Student: How does a nanobody grip a site where acidic and basic side chains sit close together, mixed with nonpolar patches and stretches of backbone?

Tutor: It has to match each kind of surface without putting a charge in the wrong place. Our target, the Cyn operon transcriptional activator from Pannonibacter phragmitetus, presents that mixture across helices and loops. Every structure and outcome we discuss is a computed prediction, and none comes from an assay.

Student: These are the sequences, each numbered sequentially, with no antibody numbering scheme.

Target: MLRDMSDTLAFIEVAERGCFTAAAESLRTSKARISKKVQDLEQRLGVQLFHRTTRTIRLTEAGTIYFERCRGLVRLISDAESAVGSARVPVRKCALNSSRGLGVSSL

Starting nanobody: QVQLQESGGGLVQAGGSLRLSCAASEHIDNINAMGWFRQAPGKEREFVAAITLLLGRTYYADSVKGRFTISRDNAKRTQYLQMSSLKPEDTAVYYCAAARRLDGDPSKWEYDYWGQGTQVTVSS

Computed backbone of the complex, before any changes:
């Protein structure tokens, strides 16, 4: 059940940035707090998402699977936000008025 | 040995467009972003644009915002820099680079791999 997405966001940012310190700075939090959020996520899922024995952040197989599923969710949200932005009509009508460059606009 | 290869440079008139490409000769482990830098004669190399590999976040130097667009083809491991509304001050050697740790400002990320550069010349 989705109870709190902040742990997942911490995981995503660590994976994206390639280190905990950079992810913490990006999310305006401490390294200790972001590390705890990732640990809590791993405990909840019952698997490790990162290899802990290297200086370079590396996803485990489970971490890769989880990230790829989370990437789909982030992409869906981004697409939804873009679709709302495209609904605004500029002063000049955009591709919606071309007779069909925007056939998909018949949604 | 990893090599980054730029292509697409050349001579173009002011106001024109050009698209640069950058491909890696092989997979690079632990790379999290690709970037473009440029260096004009007698000047320091400067950051132009970057794209992150996992989420596709984009970053631009102020001098190129609105004119340049970075994109990536994941299947081909190729990054593109679309340059529009080119100005003579965009004349430089453009370098592709790959970064591991994305700490702080995009210009200061850990760029461990660099291409040989491609010349872009914008005539007035």
């Amino acid at each position: 059940m989705l109870r709190d997405m902040s742990d997942t966001l911490a995981f995503i940012e660590v994976a994206e940035r390639g280190c905990f310190t950079a992810a913490a700075e990006s999310l305006r939090t401490s390294k200790a707090r972001i590390s705890k959020k990732v640990q809590d996520l791993e405990q909840r899922l019952g698997v490790q998402l990162f290899h802990r024995t290297t200086r370079t952040i590396r996803l485990t197989e489970a971490g890769t699977i989880y990230f790829e599923r989370c990437r789909g969710l982030v992409r869906l949200i981004s697409d939804a936000e873009s679709a709302v932005g495209s609904a605004r009509v500029p002063v000049r009508k955009c591709a919606l008025n071309s007779s069909r460059g925007l056939g998909v606009s018949s949604l | 040995q990893v090599q980054l290869q730029e292509s697409g440079g050349g001579l173009v008139q002011a106001g024109g467009s050009l698209r640069l490409s950058c491909a890696a000769s092989e997979h690079i482990d632990n790379i999290n972003a690709m970037g473009w830098f440029r260096q004009a004669p007698g000047k320091e190399r400067e950051f132009v644009a970057a794209i992150t590999l996992l989420l596709g976040r984009t970053y631009y130097a102020d001098s190129v915002k609105g004119r340049f667009t970075i994109s990536r083809d994941n299947a081909k491991r190729t990054q593109y820099l679309q340059m529009s509304s080119l100005k003579p001050e965009d004349t430089a050697v453009y370098y592709c680079a790959a970064a591991r740790r994305l700490d702080g400002d995009p210009s200061k990320w850990e760029y461990d791999y660099w291409g040989q550069g491609t010349q872009v010349t914008v005539s007035s």

What happens with L53I/L54V/Y59N in CDR2?

Tutor: Predicted affinity is lower. In the starting design, the binder's Leu54 rests against target Ala15, Glu16 and Phe67, and its backbone hydrogen-bonds to Arg71. Leu53 has no steady contact, and Tyr59 only grazes target Arg17. The variant has no reliable pose. Valine's shorter reach is a plausible cause, but the substitutions cannot be separated. The starting design remains the current lead.

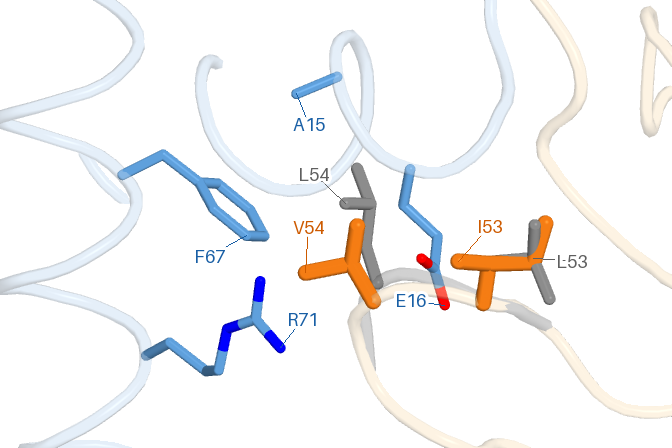
L54V and L53I are laid onto the earlier pose near target Ala15, Glu16, Phe67 and Arg71, with old side chains gray, new ones orange and target residues blue. Dashes in these pictures mark polar contacts in a single prediction; the text follows the consensus of the predictions, so the two can differ.

Student: What about L54H/L55V/G104A?

Tutor: That is predicted to weaken binding greatly. The binder's Leu55 lies against target Ile12 and Glu16, with a backbone hydrogen bond to Glu16, while Gly104 in CDR3 just brushes Arg17 and Glu25. The variant cannot be placed with confidence. Reshaping both neighboring leucines may spoil the fit of CDR2 against the helices.

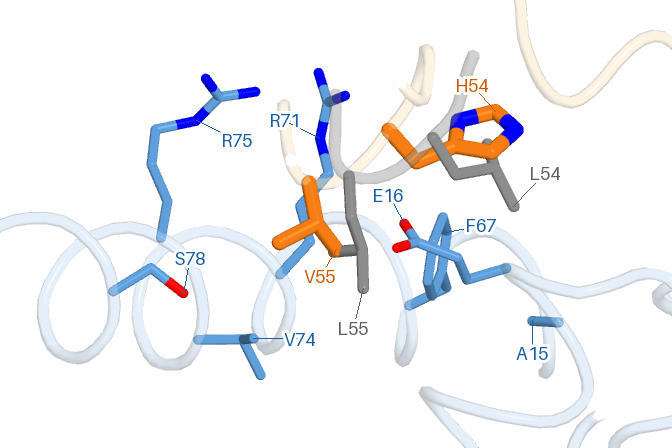
L54H and L55V are shown with target Ala15, Glu16, Phe67 and Arg71.

Student: And L54A alone?

Tutor: It is expected to reduce affinity, and no dependable pose emerges. Alanine keeps the backbone groups that can bond to target Arg71, but has only a methyl to offer Ala15, Glu16 and Phe67. I infer that the side chain at this position contributes in its own right.

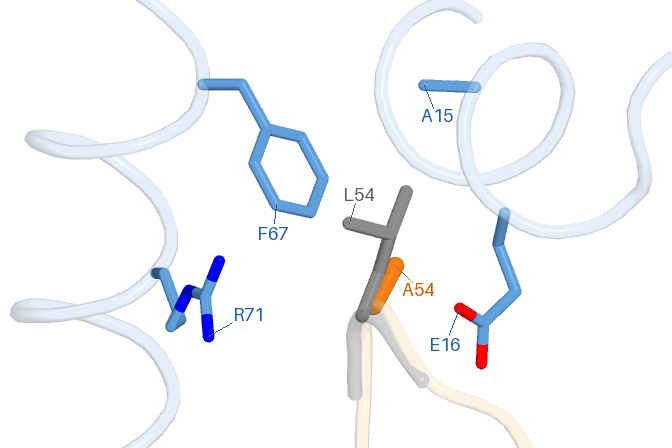
L54A is laid onto the earlier pose beside target Ala15, Glu16, Phe67 and Arg71.

Student: How does R100S/L102T fare in CDR3?

Tutor: Predicted affinity is far lower. The binder's Arg100 hardly meets target Arg17 and Gly18, but Leu102 nestles against Arg17 and hydrogen-bonds to it, including backbone to backbone. Threonine branches close to the main chain and might disturb that arrangement. With both residues changed and no trustworthy pose, this is only a suspicion.

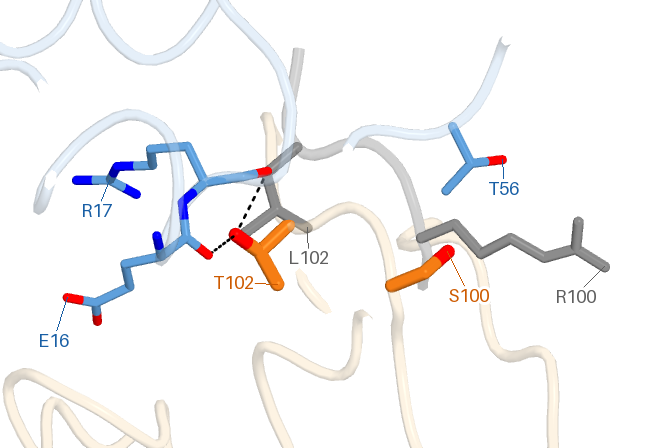
L102T and R100S are shown with target Glu16, Arg17 and Thr56.

Student: What does T52V/L102E do?

Tutor: It is expected to hurt badly, and the binder's placement becomes uncertain. Thr52 in CDR2 touches target Glu16 and hydrogen-bonds to it; valine has a similar shape but lacks the hydroxyl. Glu102 could in principle pair with target Arg17, yet it gives up leucine's nonpolar surface. Either change could be responsible.

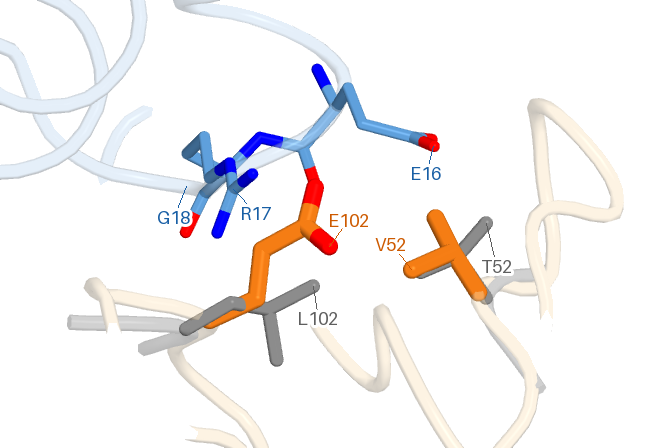
L102E and T52V are laid onto the earlier pose near target Glu16, Arg17 and Gly18.

Student: Suppose both positions 54 and 102 become aromatic, with L54F/L102Y?

Tutor: The pair is predicted to be very harmful. Rings could in principle stack on target Phe67 and Arg17, which the leucines touch, but no convincing complex forms. Their rigid bulk may fit poorly at one position or both.

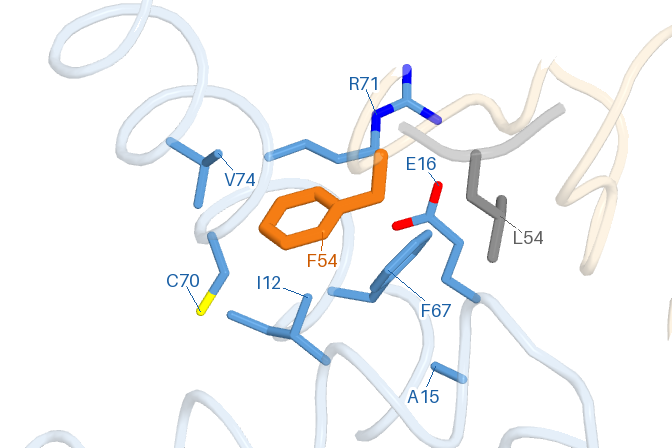
L54F is shown among target Ile12, Ala15, Glu16, Phe67, Arg71 and Val74.

Student: And L54S/L55P?

Tutor: Predicted affinity drops sharply, with no settled pose. Serine has little of Leu54's reach toward target Phe67. Proline restricts the loop and has no backbone NH, so it could disrupt the hydrogen bond that Leu55 makes to target Glu16.

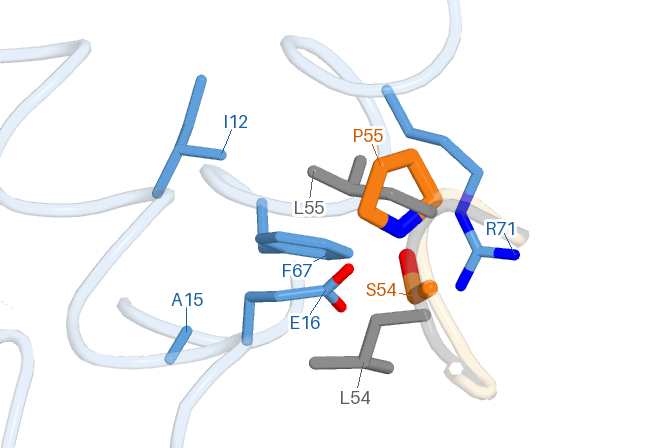
L54S and L55P are laid onto the earlier pose near target Ile12, Ala15, Glu16, Phe67 and Arg71.

Student: What comes of N30E/R100H/D103R?

Tutor: This is expected to enhance affinity, and it becomes the current lead. The binder's Asp103 touches target Ala22 but puts a negative charge near Glu25. Arg103 instead forms a salt bridge with Glu25 and lies along Thr21, Ala22 and Glu25. His100 gains contact with target Thr56, which Glu30 in CDR1 touches just as Asn30 does. Turning repulsion into attraction is the likeliest explanation, although no variant isolates D103R.

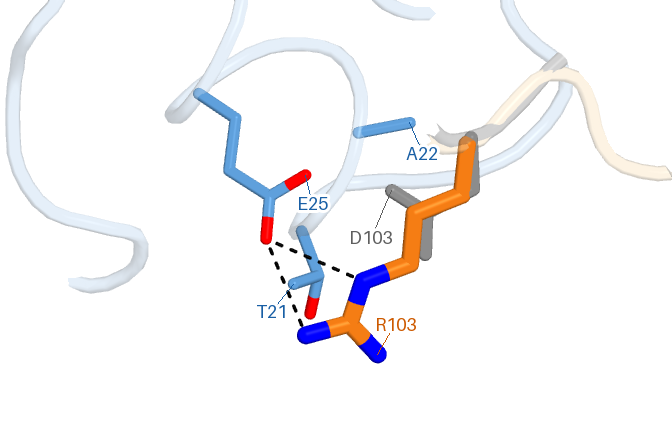
D103R is shown with target Thr21, Ala22 and Glu25.

Student: From that design, what about E30N/L54N?

Tutor: It is predicted to strengthen binding, so it takes over as the current lead. Asn54 keeps the contact with target Phe67 and the backbone bond to Arg71, and its side chain adds a hydrogen bond to the backbone of Ala15, which leucine's cannot make. The restored Asn30 touches target Thr56 and Arg58 and hydrogen-bonds to the latter. The binder's Arg101 also gains a bond to the backbone of target Arg55. This variant alone cannot tell us which substitution matters.

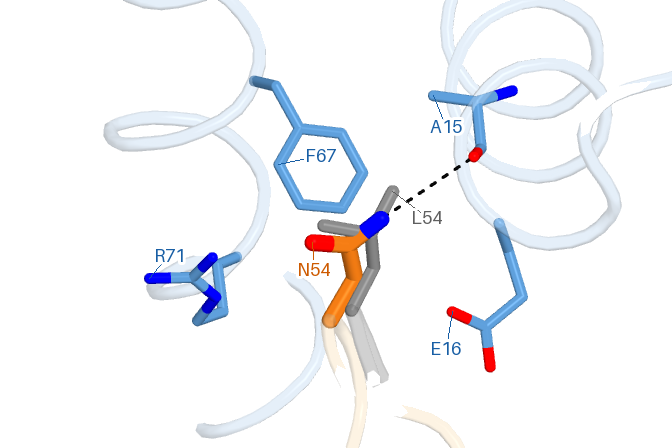
L54N is shown with target Ala15, Glu16, Phe67 and Arg71.

Student: How about T52Y/G104D/D112T?

Tutor: That is expected to reduce affinity severely, and the pose is unresolved. Tyrosine has a hydroxyl, but carries it much farther out than Thr52, probably out of position for target Glu16. Asp104 could also bring negative charge near target Glu25. The binder's Asp112 has no steady contact to lose.

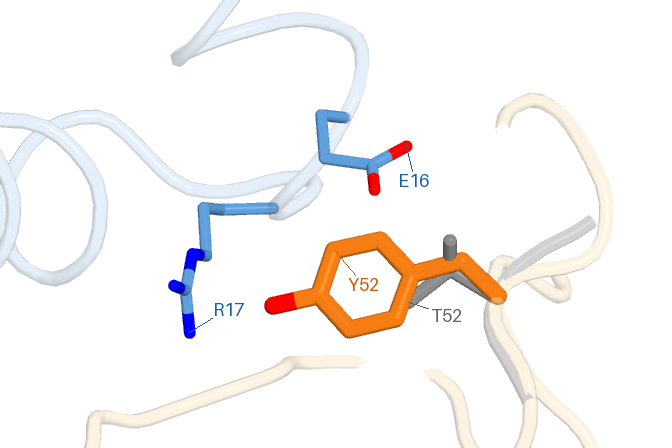
T52Y is laid onto the earlier pose beside target Glu16 and Arg17.

Student: And N32H/L55Q/L102D?

Tutor: Predicted affinity is much lower. Asn32 in CDR1 only skims the target from Ala15 to Gly18. Leu55, however, now leans on target Glu16 and Phe67, and Leu102 on Arg17. Making both leucines polar may remove useful packing, though there is no credible pose to check this against.

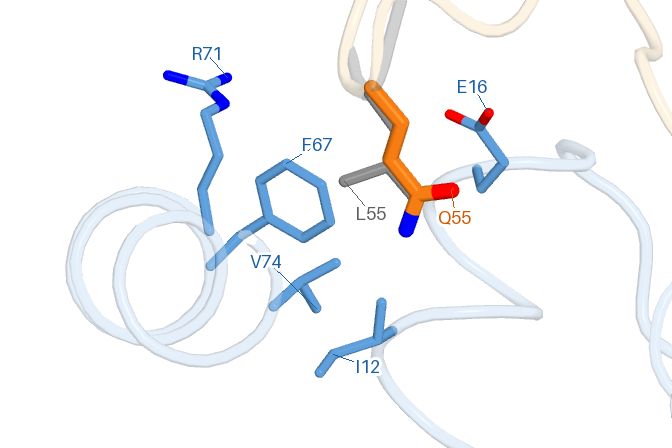
L55Q is laid onto the earlier pose near target Ile12, Glu16, Phe67, Arg71 and Val74.

Student: What is the outcome of R101K/L102T?

Tutor: It is predicted to be strongly harmful, leaving no clear binding mode. The binder's Arg101 sits against target Cys19 and bonds to the backbone of Arg55. Lysine keeps the charge but loses the broad guanidinium group. L102T also appears in an earlier variant that fares badly, which casts suspicion on it without clearing R101K.

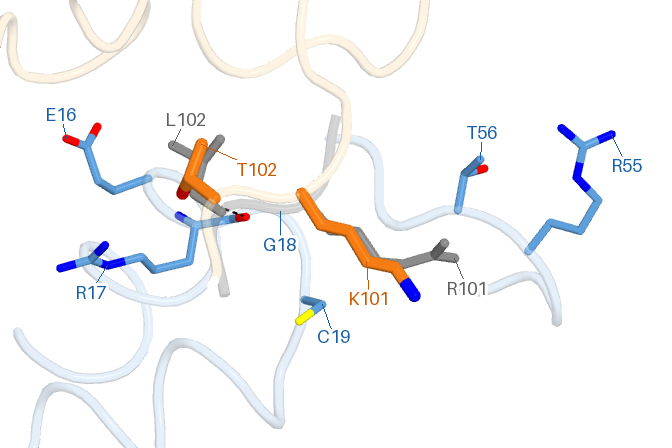
L102T and R101K are shown with target Arg17, Cys19, Arg55 and Thr56.

Student: What does N30E do by itself?

Tutor: It is predicted to be harmless, with no real gain, and the current lead keeps Asn30. Glu30 still touches target Thr56 and now hydrogen-bonds to it, but gives up Arg58, an apparently even trade. That suggests L54N supplies the gain in E30N/L54N.

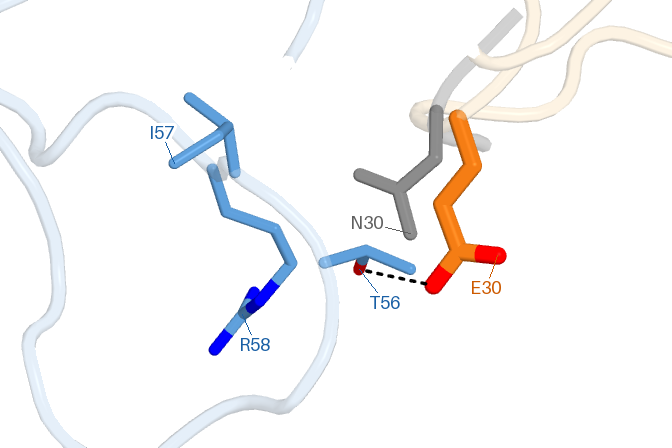
N30E is shown with target Thr56, Ile57 and Arg58.

Student: And R57K in CDR2?

Tutor: This is predicted to weaken binding. The binder's Arg57 forms salt bridges with target Glu13 and Glu16, despite the like charge of Arg17 nearby. Lys57 loses those bridges and makes only glancing contact with Glu16. Positive charge alone seems insufficient; arginine's length and spread of hydrogen-bond donors probably let it span the glutamates.

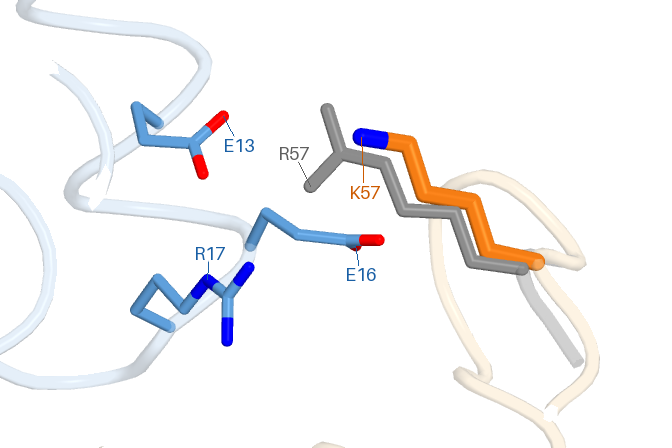
R57K is shown with target Glu13, Glu16 and Arg17.

Student: What about G104E?

Tutor: It is expected to hurt. Gly104 lies at the fringe of target Arg17 and Glu25, whereas Glu104 makes no steady contact, and the binder's neighboring Arg103 loses its packing against Glu25. The effect may be indirect: glycine could permit a loop shape that positions Arg103, or the new acid could compete for it.

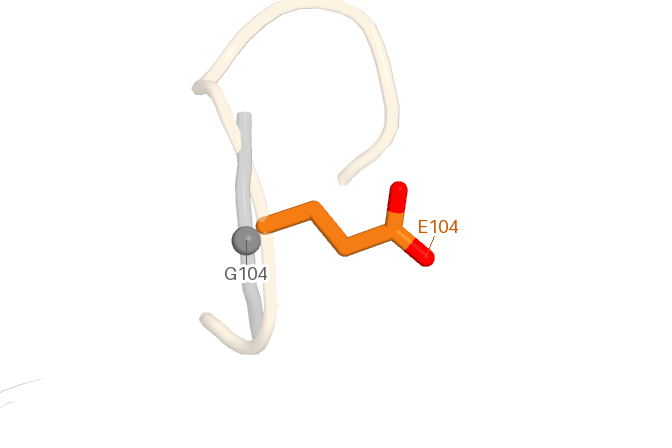
G104E is shown with no target residue close enough to be drawn.

Student: How does N54R fare?

Tutor: Predicted affinity is higher, making this the current lead. Arg54 keeps the hydrogen bond to the backbone of target Ala15 and the contact with Phe67, and adds packing against Ala15, although the backbone bond to Arg71 is gone. A long nonpolar stem with a donor tip seems to combine what leucine and asparagine each offer. Alanine offers neither, and the serine and histidine variants carry other changes, so they do not test those donors cleanly.

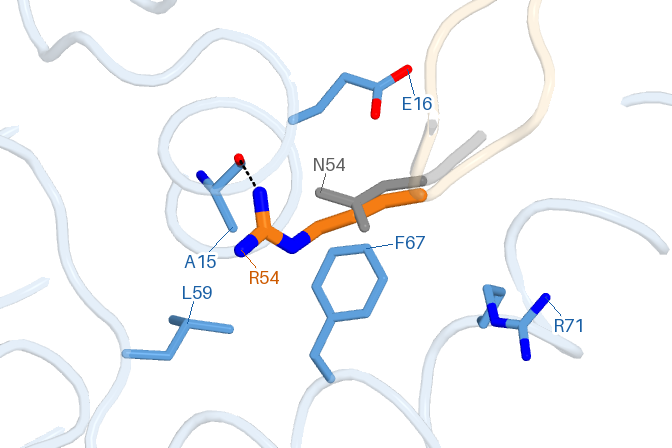
N54R is shown with target Ala15, Glu16, Leu59, Phe67 and Arg71.

Student: And R57Y/L102D/R103H?

Tutor: The combination is expected to reduce affinity drastically, and no pose is well supported. Tyrosine cannot reproduce Arg57's salt bridges to target Glu13 and Glu16. Histidine, shorter and mostly neutral, is a poor stand-in for Arg103 at Glu25, and aspartate replaces the leucine lying against Arg17. Their separate costs are unknown.

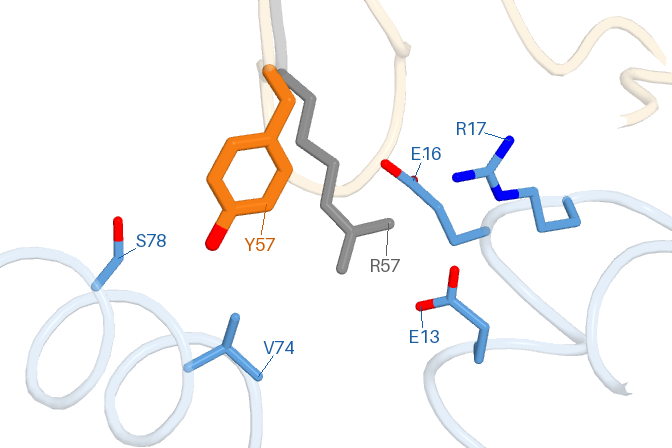
R57Y is laid onto the earlier pose near target Glu13, Glu16 and Arg17.

Student: Which design is best overall?

Tutor: The one carrying L54R/R100H/D103R relative to the start. Its predicted affinity is far higher than the starting design's, though the modelled interface is only moderately confident and real binding is unknown.

Final nanobody: QVQLQESGGGLVQAGGSLRLSCAASEHIDNINAMGWFRQAPGKEREFVAAITLRLGRTYYADSVKGRFTISRDNAKRTQYLQMSSLKPEDTAVYYCAAAHRLRGDPSKWEYDYWGQGTQVTVSS

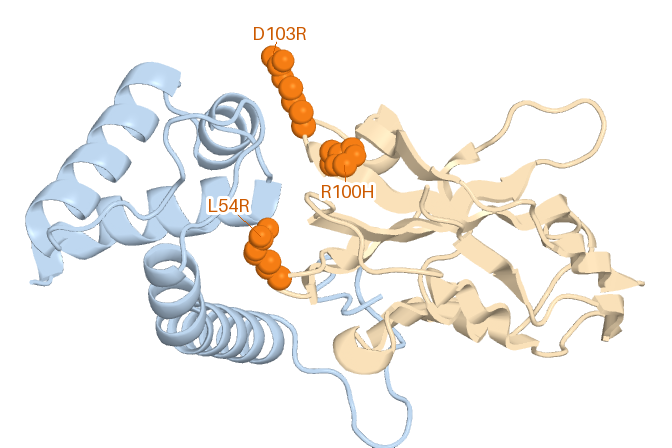
The whole final complex is shown with the target pale blue, the binder pale orange and the side chains that differ from the start as orange spheres.

Student: So what does this target want from a binder?

Tutor: The predictions favor arginines facing its acids: binder Arg57 at target Glu13 and Glu16, and Arg103 at Glu25. At binder position 54, they favor a side chain that touches target Phe67 while donating a hydrogen bond to the Ala15 backbone, with arginine the best of those tried.

They also favor keeping Thr52's hydroxyl at target Glu16, Leu55 against Glu16, Phe67 and Val74, Arg101 against Cys19, and Leu102 with its backbone bonded to Arg17. That evidence is less direct, because these binder residues only change alongside others. Position 30 accepts asparagine or glutamate beside target Thr56.

The predictions argue against alanine at binder position 54, lysine at 57 and glutamate at 104. Less directly, they also disfavor an acid at 103 and replacing the leucines at 55 and 102.